Target sequence, heat shock protein 15: MSSNTATVRLDKWLWAARFYKTRSIARNMVDGGKVHYNGQRSKPSKIVELGATIVLRQGHEEKTVVIEKISDQRRGAPEAQTLYRETEESILKREENTQKRKLNALYSPSPERRPDKKQRRDIIKFKNQ

Starting sequence of the 63-residue minibinder: SNMTEEEFLKEIREQVSDWREQPSYKEKDFTEDAEDLYRDWAGDEKEEEMERFVREIVERYRQ

A model of the two together, with the target as the first chain:
């Protein structure tokens, strides 16, 4: 009999659902205001509820998901995906933002990619030969 | 760099603790998470070093 999952903290649920690599990162994202629970900032210790809506940041993306299952167990990605459902609006917004980033990259090459810490490291590698 | 060495070591220790505490957190999933964390710290130019480091951690704490 596995542990009873009647009460699961928001930070551990986010980790179990594989939104964040470690529980510490999940906790920091919640404390830092990068995760909203039912429209509000919350504490990492918030006990999650079925059907609650979470807006979260993951890298450059923002996702809105609805809790489908409560678990504190970090399993493989297929099982983790069963813990939630991303809303259709969230999927469409992410696709739109991805297109905007692609267009921006085409028309506004970063002014400076050339500097150059990499150039310095290349020089160091050359010197060490 | 996205992460300092001190931050990386702290996160790896927490990951190991989680892996040892949860039978459902399988070795292959822990390995993948550790590799990703290493890349966040050291970049993806050091894949051989990453694989060696992660393998040593897995072998040390498997049980």

The site on the target was rich in basic residues. It included helical residues W15 and R23 to I25, the nearby loop residues R18, K21 and T22, and a second loop from D72 to G76. In the starting complex, helix 1 of the binder lay along target T22 to R27, the following binder loop met target W15 and the second loop, and acidic side chains on binder helix 2 faced target R18, K21 and R74.

All structures and binding outcomes described here were computed, and none was measured. Each mutant was compared with the parent sequence, meaning the best-ranked design at that point.

## Mutant 1: E14K

With E14K, computed binding went down sharply. In helix 1 of the binder, E14 had formed a salt bridge with target R27 and a hydrogen bond to the backbone of target S24. The mutant could not be placed reliably on the target, probably because lysine brought a positive charge to an already basic surface.

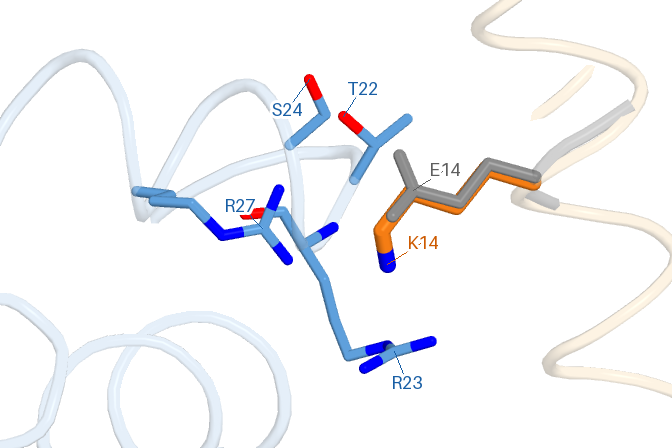
E14K laid onto the parent pose, with the old side chain in gray, the new one in orange and target T22, R23, S24 and R27 in blue. Dashes in these pictures mark polar contacts in a single prediction; only those that persist from model to model count as bonds in the text.

## Mutant 2: S24V/Y25R

The binder loop changes S24V/Y25R reduced predicted binding. Binder S24 had hydrogen-bonded to target Q73, while Y25 had rested against target W15 and R74. No dependable pose emerged for the mutant. Either the loss of the serine hydroxyl or the exchange of an aromatic ring for a positive charge could have been responsible.

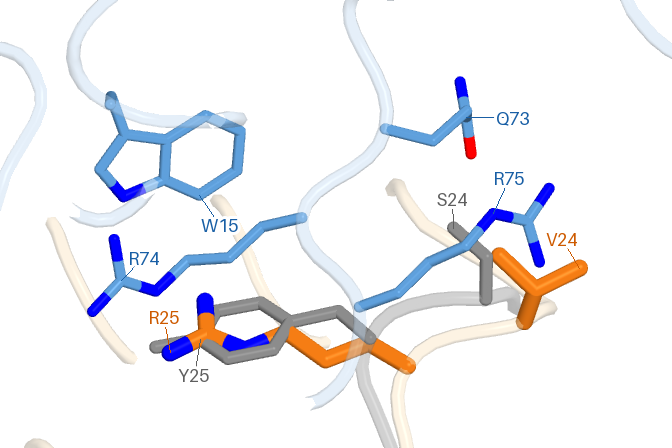
S24V/Y25R on the parent pose, with target W15, Q73, R74 and R75.

## Mutant 3: E11F/D33Q

E11F/D33Q produced a large predicted loss. E11, in helix 1, had hydrogen-bonded to target T22 and S24, and D33, in helix 2, had formed salt bridges with target R18 and R74. Phenylalanine cannot supply those hydrogen bonds, nor glutamine the charge, but the mutant's placement was uncertain and the two effects could not be separated.

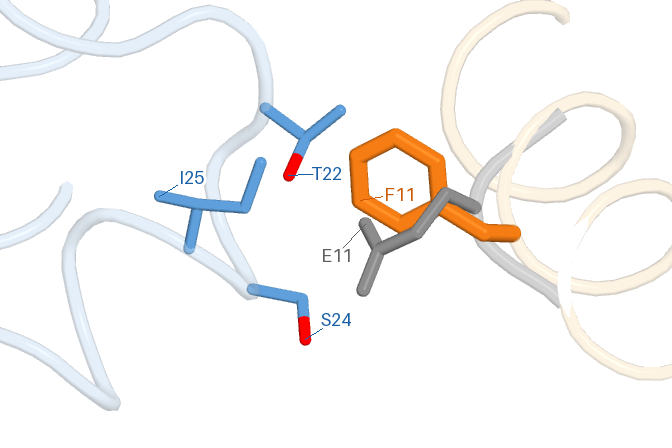
E11F on the parent pose, beside target T22, S24 and I25.

## Mutant 4: E14H/D33Y

E14H/D33Y ranked far worse than the parent sequence. Each of the binder's first two helices gave up a carboxylate that had paired with target arginine, R27 for E14 and both R18 and R74 for D33. No convincing complex was obtained, plausibly because bulky, largely neutral rings could not replace these charge pairs.

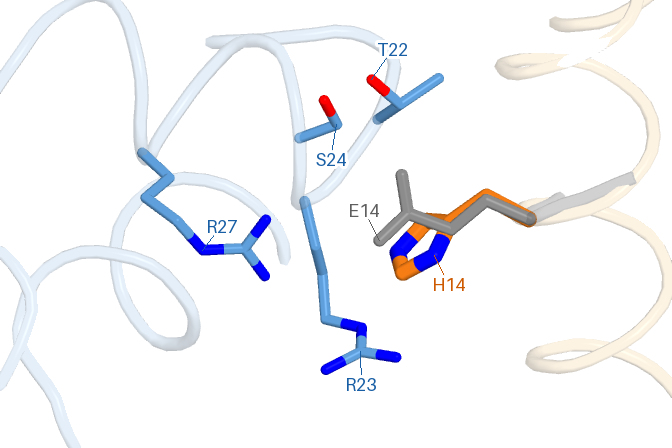
E14H on the parent pose, near target T22, R23, S24 and R27.

## Mutant 5: E14H/D18Y

E14H/D18Y was predicted to impair binding severely. Binder D18, one helical turn from E14, had lain against target W15 and formed a salt bridge with target R23. The mutant had no well-defined binding mode. Removing two neighbouring acids probably spoiled the charge match along helix 1, although the share of each change was unknown.

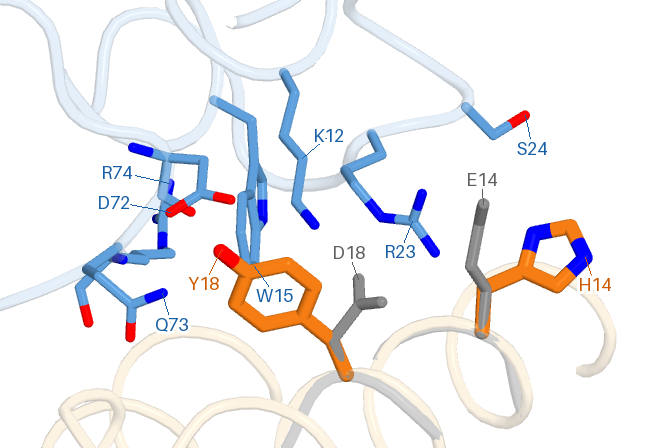
E14H/D18Y on the parent pose, with target residues including W15, R23, S24 and R74.

## Mutant 6: D36S

D36S produced a large predicted gain and was carried forward. In helix 2, D36 had simply rested against target K21, whereas serine kept that contact and added a hydrogen bond. The binder also shifted: D29 replaced D33 in a salt bridge with target R18, and binder S24 no longer packed against target Q73. A small hydroxyl side chain may have suited the lysine better, given that binder D40 already offered it a countercharge.

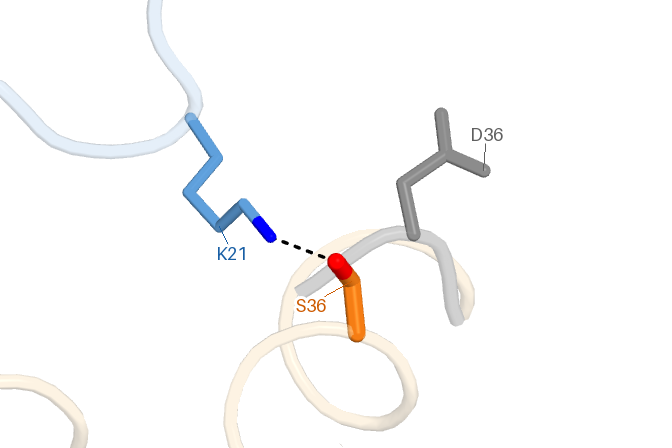
D36S beside target K21.

## Mutant 7: E11D

E11D left predicted binding essentially unchanged, so D36S remained the parent sequence. The shorter acid kept the hydrogen bond to target S24 but lost contact with target T22. As the pose moved, binder L9 and I12 met target F126, and binder R13 hydrogen-bonded to target Q129, which may have offset the loss.

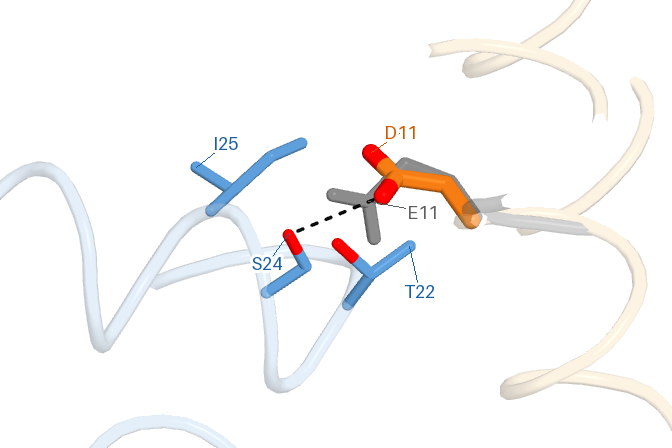
E11D with target T22, S24 and I25, the old binder overlaid on the new pose.

## Mutant 8: D33E

Computed binding went down steeply with D33E. In the parent sequence, D33 had formed a salt bridge from helix 2 to target R74. Glutamate preserved the charge, yet the mutant could not be positioned with confidence, suggesting that side-chain length mattered here.

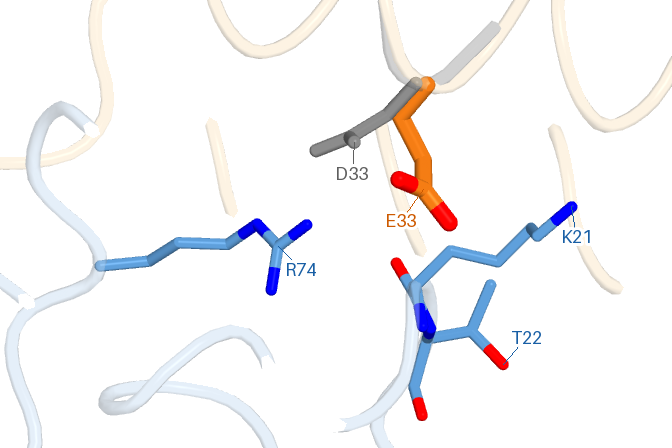
D33E on the parent pose, with target K21, T22 and R74.

## Mutant 9: D40L

D40L greatly reduced predicted binding. D40, further along helix 2, had formed a salt bridge with target K21, and the leucine mutant gave no reliable pose. A hydrophobic side chain presumably left the charged tip of that lysine without its partner.

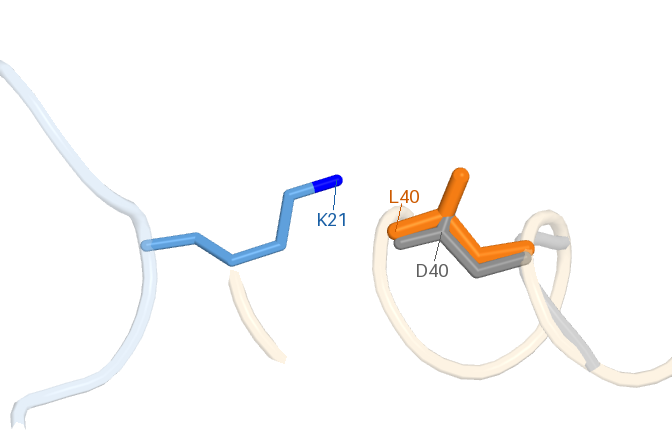
D40L on the parent pose, next to target K21.

## Mutant 10: D44A

D44A ranked about level with the parent sequence and was not kept. Neither aspartate nor alanine made a persistent target contact from this binder loop. Although the pose shifted, this acid appeared to contribute little.

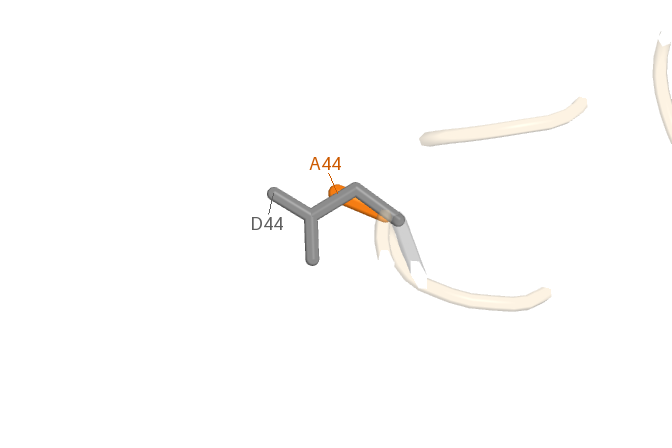
D44A with the old binder overlaid on the new pose and no target residue close enough to draw.

## Mutant 11: E11N

E11N improved predicted binding, making E11N/D36S the parent sequence. Asparagine kept the hydrogen bond and packing with target T22, gave up the bond to target S24 and came against target I25. In the shifted pose, binder E14 gained hydrogen bonds to target S24 and the R23 backbone, and also packed against that serine. Since the similarly sized aspartate had brought no gain, the neutral amide may have been what let helix 1 settle more favorably.

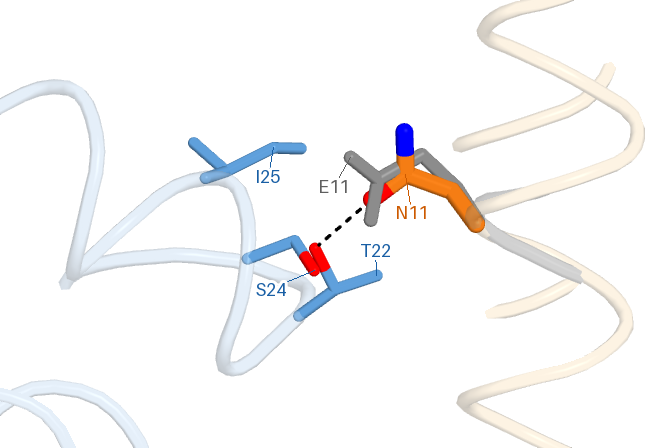
E11N with target T22, S24 and I25, the old binder overlaid on the new pose.

## Mutant 12: Q15M

Predicted binding was about the same with Q15M, and the parent sequence was retained. In helix 1, Q15 had packed against target T22, whereas methionine only grazed target K21 and T22. Binder L37 gained a contact with target K21, so small differences may have cancelled.

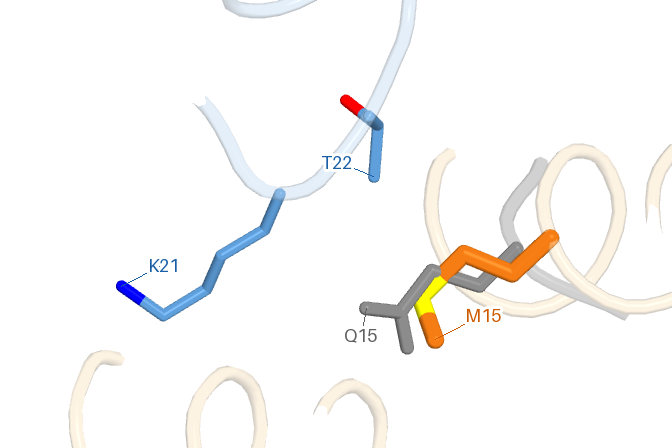
Q15M beside target K21 and T22.

## Mutant 13: E14D

E14D resulted in a predicted loss. Binder E14 had by now engaged target R23 and S24 through packing, hydrogen bonds to their backbone and a salt bridge to the arginine. Aspartate, in a shifted pose, scarcely reached the serine. The charge was evidently insufficient without the length of glutamate.

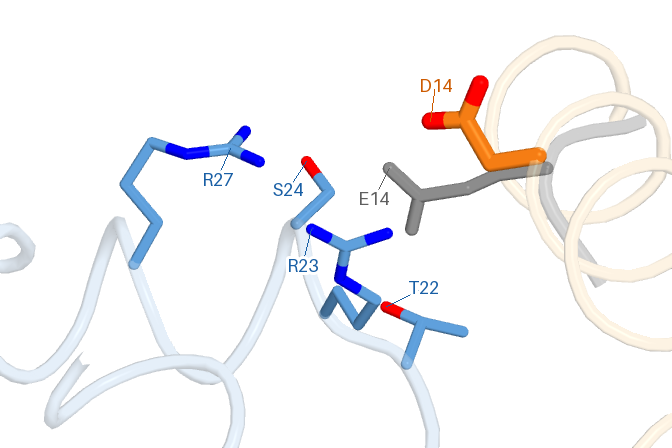
E14D near target T22, R23, S24 and R27.

## Mutant 14: R13T/E14T

R13T/E14T ranked far worse than the parent sequence. Binder R13 had lain against target F126 and hydrogen-bonded to target Q129, while E14 had held target R23 and S24. The mutant's pose was unresolved. Short, branched threonines probably could not span these distances and are also less favorable in a helix, but neither change was tested alone.

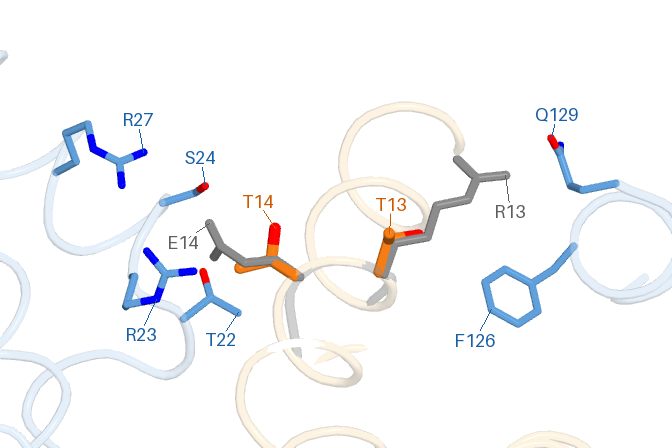
R13T/E14T on the parent pose, with target residues including R23, S24, F126 and Q129.

## Mutant 15: Q22M

Q22M was predicted to impair binding greatly. From the binder loop, Q22 had hydrogen-bonded to the backbone of target D72 and R74 while nestling against target W15 and Q73. Methionine made no lasting contact, and as the binder moved, N11 and E14 lost their packing against target I25 and S24, respectively. The glutamine amide thus seemed to anchor the loop in a way a nonpolar chain of similar size could not.

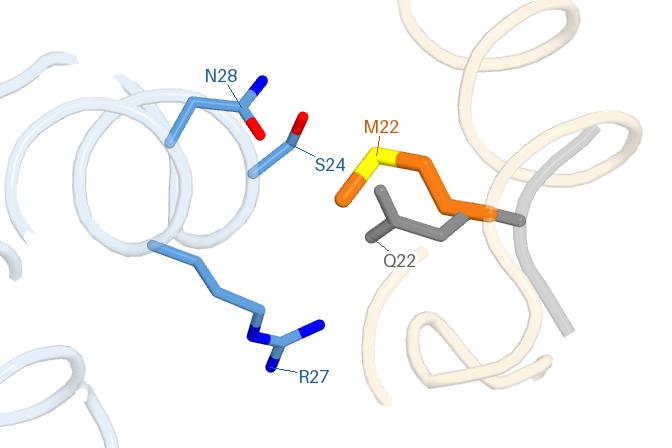
Q22M with target S24, R27 and N28, the old binder overlaid on the new pose.

## Mutant 16: I12F/Q15M

Computed binding went up with I12F/Q15M, and both helix 1 changes entered the parent sequence. F12 packed against target F126, as isoleucine had, and M15 lay against target K21 as well as T22. Binder Y25 gained a main-chain hydrogen bond with target R74, D33 replaced D29 and E32 as the partner of target R18, and D18 lost its packing on target R23 but kept the salt bridge. Because Q15M alone had been neutral, the gain probably depended on F12, perhaps through contact between aromatic rings, although cooperation with M15 could not be excluded.

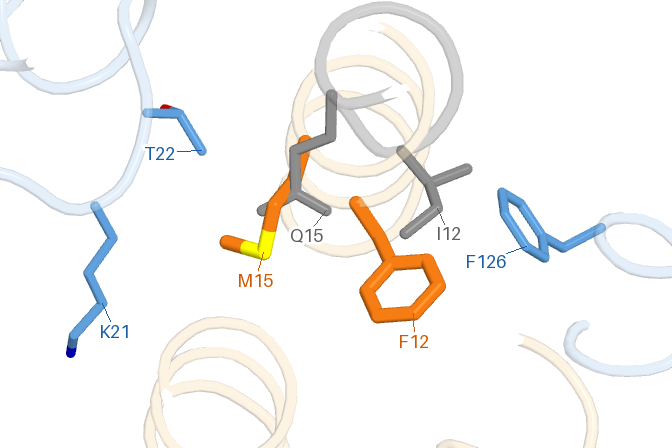
I12F/Q15M with target K21, T22 and F126.

## Mutant 17: D18K

D18K caused a large predicted loss. In helix 1, D18 had touched target W15 and paired with target R23. No trustworthy pose was found with lysine, consistent with repulsion replacing a salt bridge.

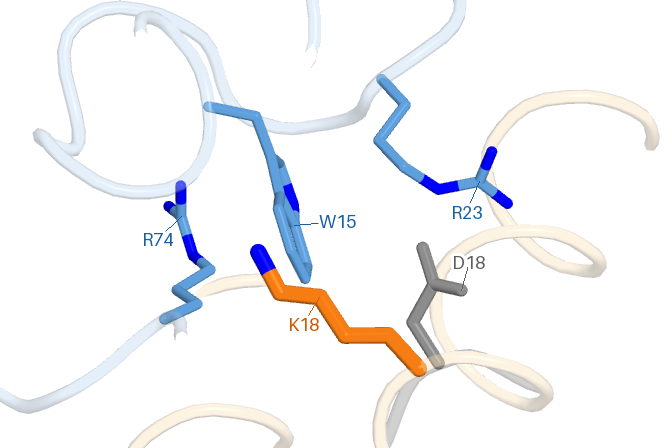
D18K on the parent pose, with target W15, R23 and R74.

## Mutant 18: K46V

K46V left predicted binding practically unchanged and was not adopted. This binder loop lysine had only brushed target D116, and valine made no steady contact. Binder M3 and W41 gained backbone hydrogen bonds to target K118, while L9 lost contact with target F126, apparently with little net effect.

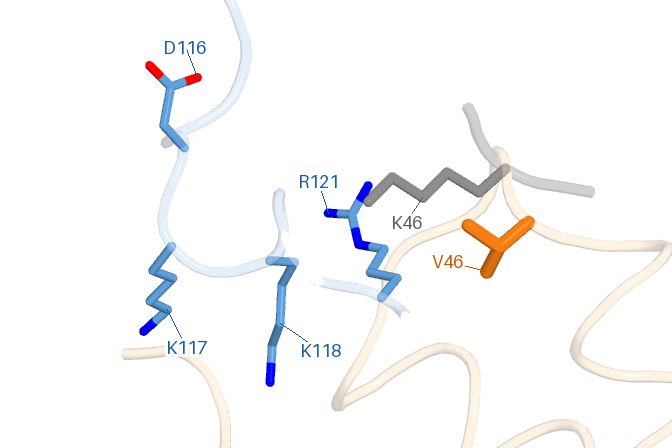
K46V near target D116, K117, K118 and R121.

## The resulting design and the preferences of the site

The best design overall was mutant 16, which carried E11N/I12F/Q15M/D36S. It ranked far better than the starting sequence, and its interface was predicted with confidence.

Final binder sequence: SNMTEEEFLKNFREMVSDWREQPSYKEKDFTEDAESLYRDWAGDEKEEEMERFVREIVERYRQ

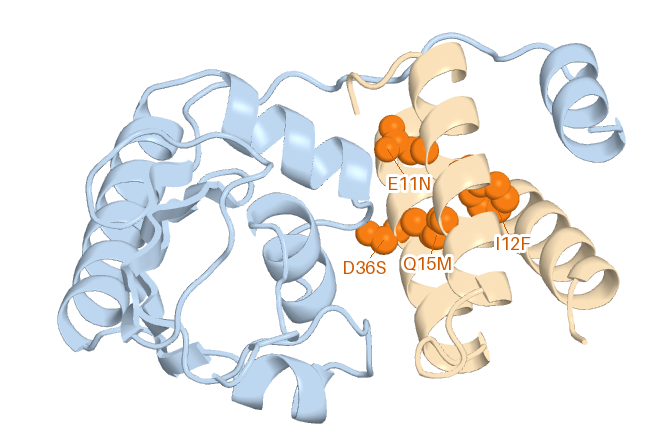
The final complex, with the target in pale blue, the binder in pale orange and side chains that differ from the start as orange spheres.

The predictions favored a binder that met this basic surface with precisely placed acids: E14 and D18 at target R23, D33 at target R18 and R74, and D40 at target K21. Length mattered alongside charge, with glutamate preferred at position 14 and aspartate at 33. In the binder loop, they favored the amide of Q22 against the target backbone and, on the evidence of a double change only, S24 and Y25 beside it.

Neutral polar side chains ranked better than acids at binder positions 11 and 36, namely asparagine facing target T22 and serine facing target K21. An aromatic F12, tested together with M15, was favored against target F126, which binder L9, R13, F53 and I57 also contacted. Binder loop positions 44 and 46 tolerated the changes tried. The predictions argued against positive charge at positions 14 and 18, nonpolar replacements for Q22 and D40, and treating aspartate and glutamate as interchangeable at positions 14 and 33.